A nanobody against methylmalonyl-CoA epimerase

The binder covers a strand rich in charged side chains, along with nearby loops, on methylmalonyl-CoA epimerase from Chloroflexota. All structures and effects described here come from computation, and none from experiment.

Target: MPFKIDHIAIVVENIEDALHVYRDALGLPLERIEDVPIEGVRTAFLPLPNGGGEIELVQPTQPDTGVAKFLRKRGEGIHHICLTVNDIEAAMRTLSARGLQVLEETPRLGAQGQKYVFIHPKSAHGVLLELYEKPE

Starting nanobody: QVQLVESGGGLVQPGGSLRLSCVASGFTFSNYAMNWFRQAPGKEREFVAGVYSNGGYKYYADSVKGRFTVSRDDAKNTVYLQMNSLKPEDTGVYYCKRREGKYYVALWGQGTQVTVSS

Predicted starting complex, target first:
């Protein structure tokens, strides 16, 4: 079950403009920017101190991706909250049994082999939840 | 092609100084956090120092804090490690690393040898 916030993803029109708030005003250090054309995004990563998770600023770079559609329809704002769990398959079974709509039948794999799933926003009062499998 | 090339290693006496350089090519260097690692004979690689994108934050292993300084010059695609007050336990191969990210794997240089001996 969840034990930590991994990240909060925020869709923005322009990362450099958003950095005036998150890096310059709030003082969060910018660790890196990943430019990922195949996914149609550019993402800035700003970790919080003491292992408190990170802010991810997500800029769409192509017009017909899910992130681009989110931006056009909803404007800038929180896209999803990602929580860490120790055992993704057990979490999927437990949350499904508790009536949440887990979107994947089997966990998806990230570039580093990390397992993850999404929970439908209808299950979470309009918030798209993501679960990452990580050791505690 | 994407690569990191370290230089500046050598033989130095205890108390001496060296400056390592790592030149990056094939990617947008200014976007990435860069790290230095080292590996002593018979041991695993260990973290030494790192610097975030734009040079904003620098961080160090406890064993080198106050003696080593990491820096970067994004115009030259280069990260540096200034090593002062060197000790025999600083001996090893020093590697430059671009950390693995959400969408990409780690990139390592070939390493440069640093030997500190009396």
């Amino acid at each position: 079950m969840p034990f930590k916030i991994d990240h909060i993803a925020i869709v923005v029109e322009n990362i450099e403009d958003a950095l005036h708030v998150y890096r310059d005003a709030l003082g969060l250090p910018l660790e890196r920017i990943e430019d990922v054309p195949i996914e149609g995004v550019r993402t800035a990563f700003l970790p919080l101190p003491n292992g408190g998770g990170e802010i991810e600023l997500v800029q769409p770079t192509q017009p017909d991706t899910g992130v681009a559609k989110f931006l056009r329809k909803r404007g800038e704002g929180i896209h999803h909250i990602c929580l860490t769990v120790n055992d993704i398959e057990a979490a999927m079974r437990t949350l499904s049994a508790r009536g949440l709509q887990v979107l994947e039948e089997t966990p998806r794999l990230g570039a580093q082999g990390q397992k993850y799933v999404f929970i439908h926003p209808k299950s979470a009062h309009g918030v798209l939840l993501e679960l990452y499998e990580k050791p505690e | 092609q994407v690569q990191l090339v370290e230089s500046g290693g050598g033989l130095v006496q205890p108390g001496g100084s060296l400056r390592l350089s790592c030149v990056a090519s094939g990617f947008t260097f200014s976007n990435y956090a860069m790290n230095w690692f080292r590996q002593a004979p018979g041991k695993e690689r260990e973290f030494v120092a790192g610097v975030y994108s734009n040079g904003g934050y620098k961080y160090y292993a406890d064993s080198v804090k106050g003696r080593f300084t990491v820096s970067r010059d994004d115009a030259k695609n280069t990260v540096y490690l200034q090593m002062n007050s060197l000790k025999p336990e600083d001996t090893g191969v020093y590697y430059c690393k671009r950390r693995e990210g959400k969408y990409y794997v780690a990139l390592w240089g070939q390493g440069t040898q640093v030997t500190v001996s009396s």

Numbering runs sequentially along each chain, without an antibody scheme. Substitutions are always in the binder. Each variant is built on and compared with the working design, the best so far.

Q: N31 in CDR1 pairs backbones with target I33, and Y52 in CDR2 rests on target P29, L30, E31 and P47. What do N31Y and Y52H do?

A: The pair is predicted to be harmful, and the model cannot place the variant reliably. Histidine may cover that patch less well, though either substitution could be responsible.

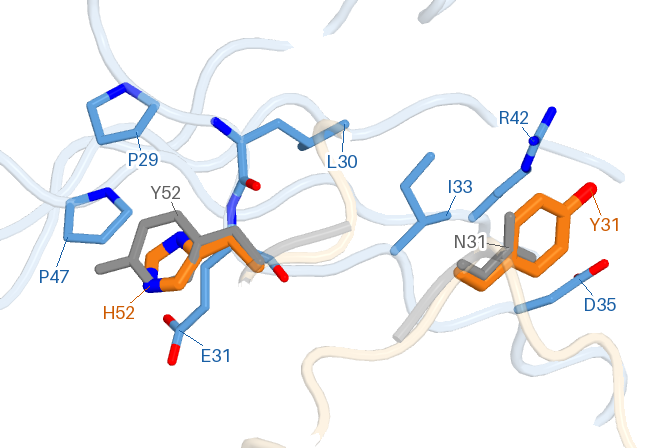
N31Y and Y52H overlaid on the earlier pose near target P29, E31 and I33, with old side chains gray, new ones orange and target residues blue. These views use one predicted model apiece and draw its polar contacts as dashes; the discussion ignores those that don't recur across predictions.

Q: K102 in CDR3 forms a salt bridge with target E56, touches F45 and hydrogen-bonds to E34 through its backbone. How does K102W fare?

A: It is predicted to be harmful, with no dependable pose. A bulky, neutral ring probably suits this acidic neighborhood poorly.

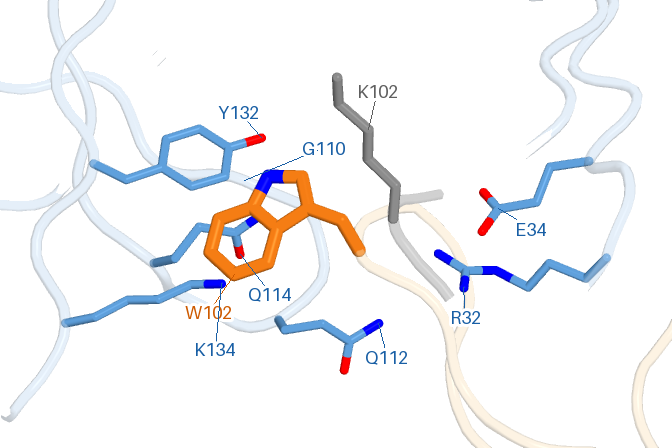
K102W overlaid near target E34, Q112 and Q114.

Q: Y52 covers the patch around target P29, and the backbone of G101 hydrogen-bonds to target Q112. What about Y52A with G101Y?

A: The prediction is harmful, and the placement is uncertain. Removing a packing ring or crowding the glycine site could each explain it.

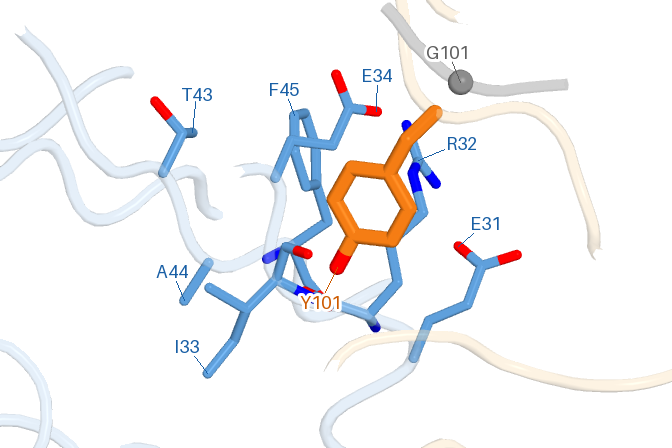
G101Y overlaid near target R32, E34 and F45.

Q: Y32 only grazes target residues 31 to 33, while Y103 lies against target E34, V36 and E39. What follows from Y32D and Y103M?

A: Together they are predicted to be harmful, and no clear pose emerges. Aspartate might be repelled by the acidic strand, or methionine might pack less well.

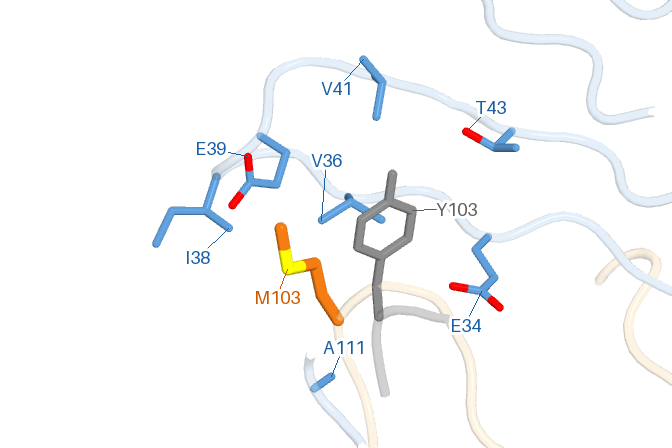
Y103M overlaid near target E34, V36 and E39.

Q: Y104 touches target E34 and hydrogen-bonds to Q112 through its backbone. What happens with Y104F plus Y52L, at the patch around target P29?

A: This combination is predicted to be harmful. Without a reliable pose, the lost hydroxyl at 104 and the lost ring at 52 are both suspects.

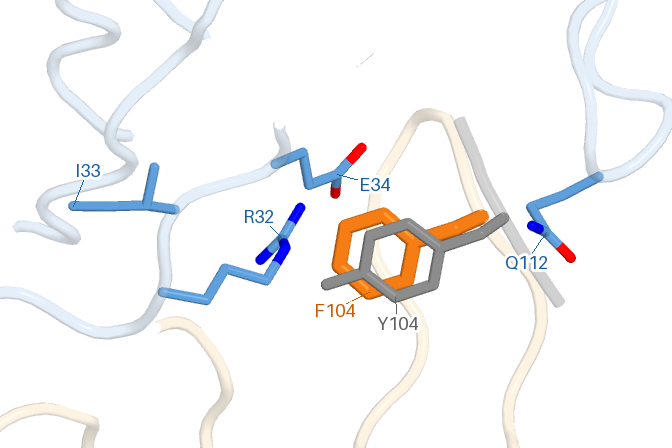
Y104F overlaid near target E34 and Q112.

Q: Y103F removes just the hydroxyl from the ring beside target E34, V36 and E39. What is the effect?

A: It is predicted to be harmful, leaving the pose in doubt. The hydroxyl may suit these acidic surroundings, although no specific bond to it explains the result.

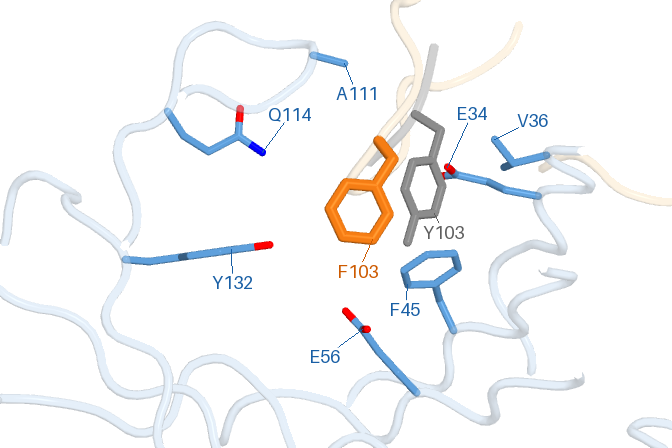
Y103F overlaid near target E34, V36 and F45.

Q: Y32 brushes the target strand, and Y52 packs against target P29 through E31. How do Y32F and Y52R compare?

A: They are predicted to be harmful, with no trustworthy placement. Arginine may fit the largely nonpolar patch badly, but its effect is not isolated.

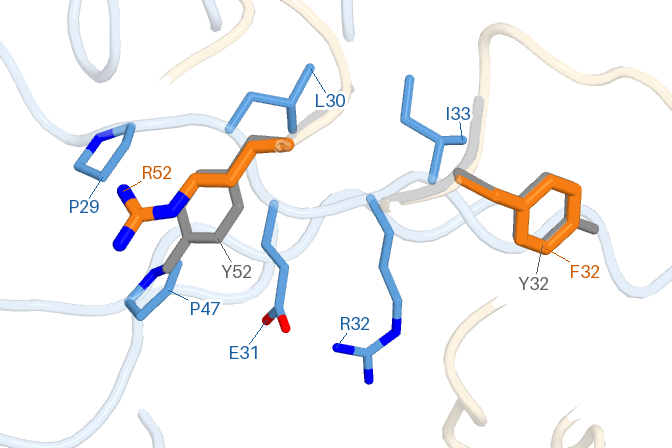
Y32F and Y52R overlaid near target P29, E31 and R32.

Q: R99 in CDR3 makes a salt bridge with target E31. What does R99K do?

A: It is predicted to be very helpful and enters the working design. K99 keeps the bridge and packs against target E31 and R32, despite sharing the latter's charge. Its smaller charged tip probably fits better between them.

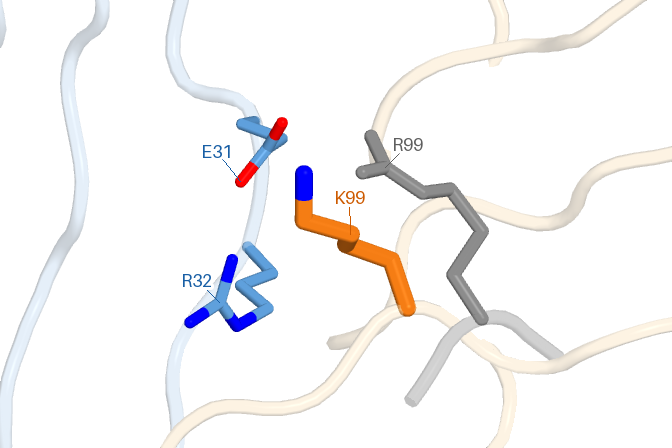
R99K beside target E31 and R32.

Q: A33 and S53 both pair backbones with target E31. What comes of A33R and S53K?

A: The result is predicted to be very harmful, and the pose becomes unreliable. Two long, positive side chains may crowd the close backbone pairing.

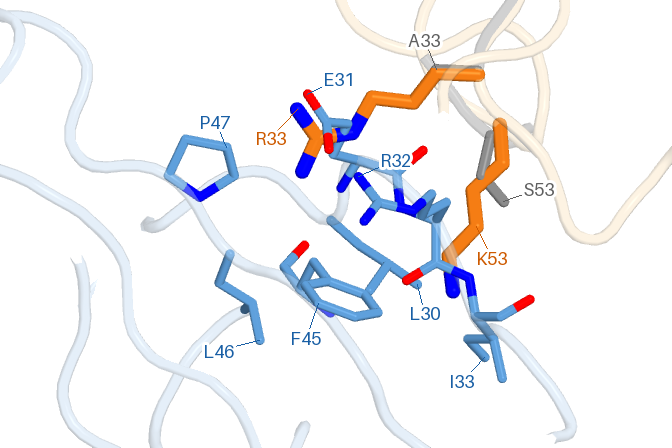
A33R and S53K overlaid near target L30, E31 and R32.

Q: Y32 now packs on target E34, and A33 sits against target E31. What about Y32W with A33K?

A: These are predicted to be harmful. W32 adds contact with target R32 and K33 forms a salt bridge with E31, but S53 loses its backbone bond and Y52 leaves target P47. Displacing CDR2 may outweigh these gains and others in CDR3.

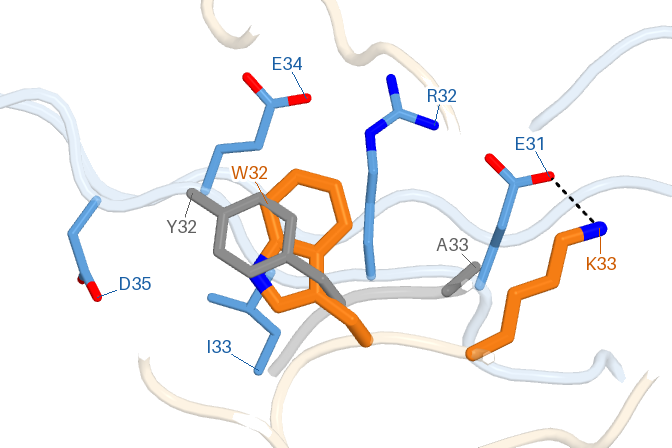
Y32W and A33K beside target E31, R32 and E34.

Q: Y52 rests on the patch around target P29, and S53 bonds to the backbone of target E31. How do Y52L and S53K fare?

A: They are predicted to be very harmful, and the binder cannot be placed with confidence. Each has now appeared in two unfavorable pairs, but neither alone.

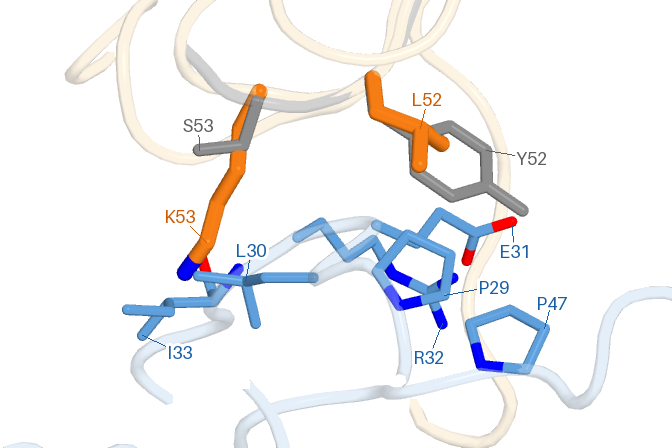
Y52L and S53K overlaid near target P29, L30 and E31.

Q: S53 bonds to the backbone of target E31, while K58 has no lasting target contact. What do S53V and K58T do?

A: The pair is predicted to be helpful, and both are carried forward. V53 keeps the bond and packs on target L30, E31 and R32. Y57 reaches target P29, though A33 loses its backbone bond. Added nonpolar packing is a plausible cause, but T58 may contribute.

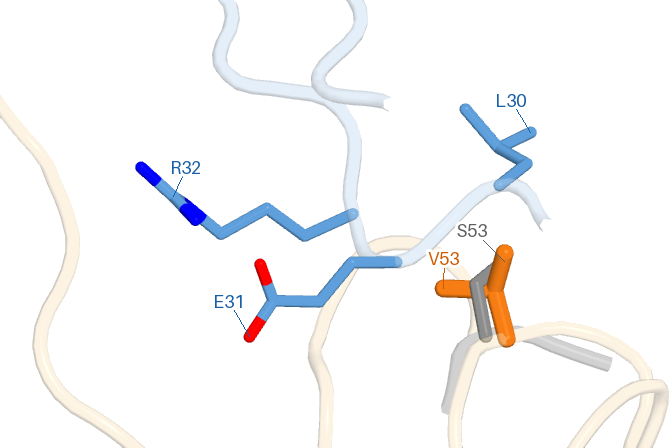
S53V beside target L30, E31 and R32.

Q: Y104 packs on target E34, with a backbone bond to Q112. What is the effect of Y104V?

A: It is predicted to be very harmful. V104 keeps both interactions and V105 gains contact with target A111, so the contacts do not explain the drop.

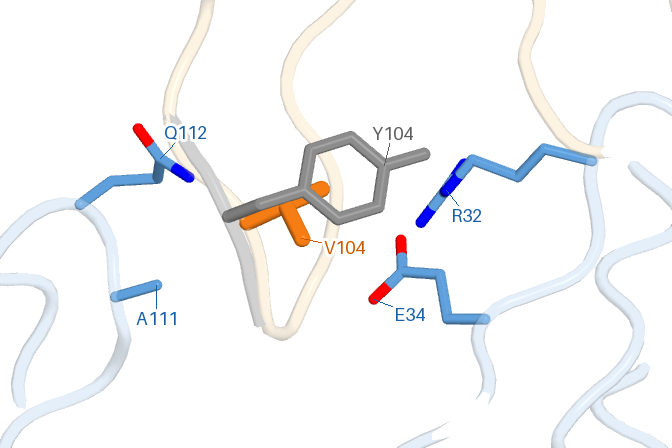
Y104V near target E34, A111 and Q112.

Q: N54 in CDR2 makes no consistent contact with the target. What does N54G do?

A: This substitution is predicted to be very harmful. G54 makes no steady contact either, and K99 gains packing on target E31, leaving the cause unclear.

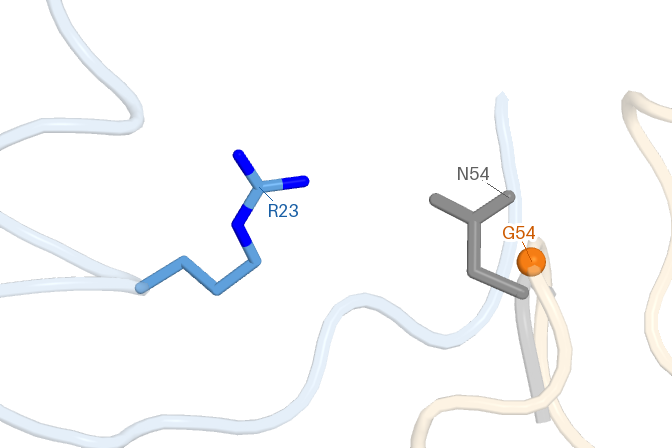
N54G near target R23.

Q: E100 packs on target Q112, and N54 stays clear of the target. What happens with E100G and N54G together?

A: They are predicted to be helpful, and both join the working design. The glycines only skim the target. A33 regains its backbone bond to target E31 and Y32 packs on R32 and E34, while V53 lets go of E31. Since N54G alone is unfavorable, E100G makes the difference in this pairing, perhaps by removing a negative charge near an acidic surface or by freeing CDR3 to bend.

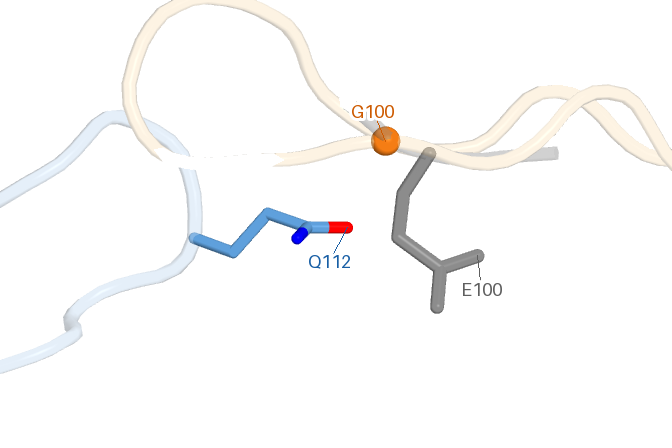
E100G near target Q112.

Q: G54 grazes target R23, while Y104 packs on target E34 and hydrogen-bonds to the backbone of D35. What about G54S with Y104E?

A: The pair is predicted to be harmless, without a gain, and is not kept. E104 still packs on target E34 despite their like charges, but the D35 bond goes. The contacts do not explain this tolerance.

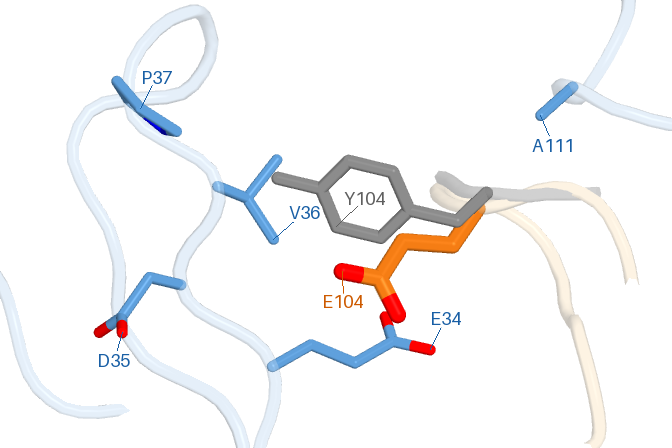
Y104E near target E34, D35 and V36.

Q: V53 packs on target L30 and bonds through its backbone to L30 and R23. Y57 touches target P29 and bonds to the backbone of G27. What do V53L and Y57N do?

A: They are predicted to be harmless, and the working design stays as it is. L53 loses the R23 bond but extends its packing to target E31 and I33, while N57 scarcely reaches P29. Gains and losses may cancel.

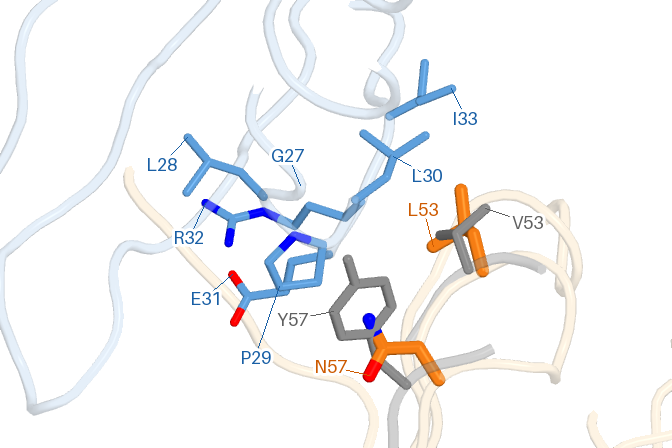
V53L and Y57N near target G27, P29, L30 and I33.

The best design carries S53V, N54G, K58T, R99K and E100G. It is predicted to be far better than the start, with a confidently modelled interface.

Final nanobody: QVQLVESGGGLVQPGGSLRLSCVASGFTFSNYAMNWFRQAPGKEREFVAGVYVGGGYTYYADSVKGRFTVSRDDAKNTVYLQMNSLKPEDTGVYYCKRKGGKYYVALWGQGTQVTVSS

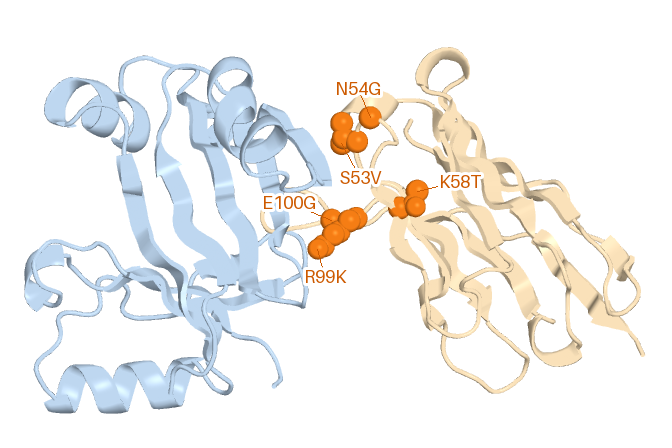
The final complex, with the target pale blue, the binder pale orange and side chains that differ from the start as orange spheres.

The predictions favor a binder that pairs backbones with target L30, E31 and I33, through binder positions 53, 33 and 31. They favor lysine over arginine at 99, opposite target E31. Around target P29 and L30, they support tyrosine at 52 and a nonpolar valine or leucine at 53, although these positions change only alongside others.

In CDR3, the favored design has glycine at 100 and 101, with the backbone of 101 bonding to target Q112 and Q114. Lysine at 102 forms a salt bridge, finally with target E130, and tyrosine at 103 covers target V36 and E39. Y104 packs on target E34, though glutamate is tolerated there alongside G54S.

The predictions argue against tryptophan at 102, phenylalanine at 103, valine at 104 and N54G without E100G. Long, positive side chains at 33 or 53 also appear only in unfavorable variants, even when one gains a salt bridge.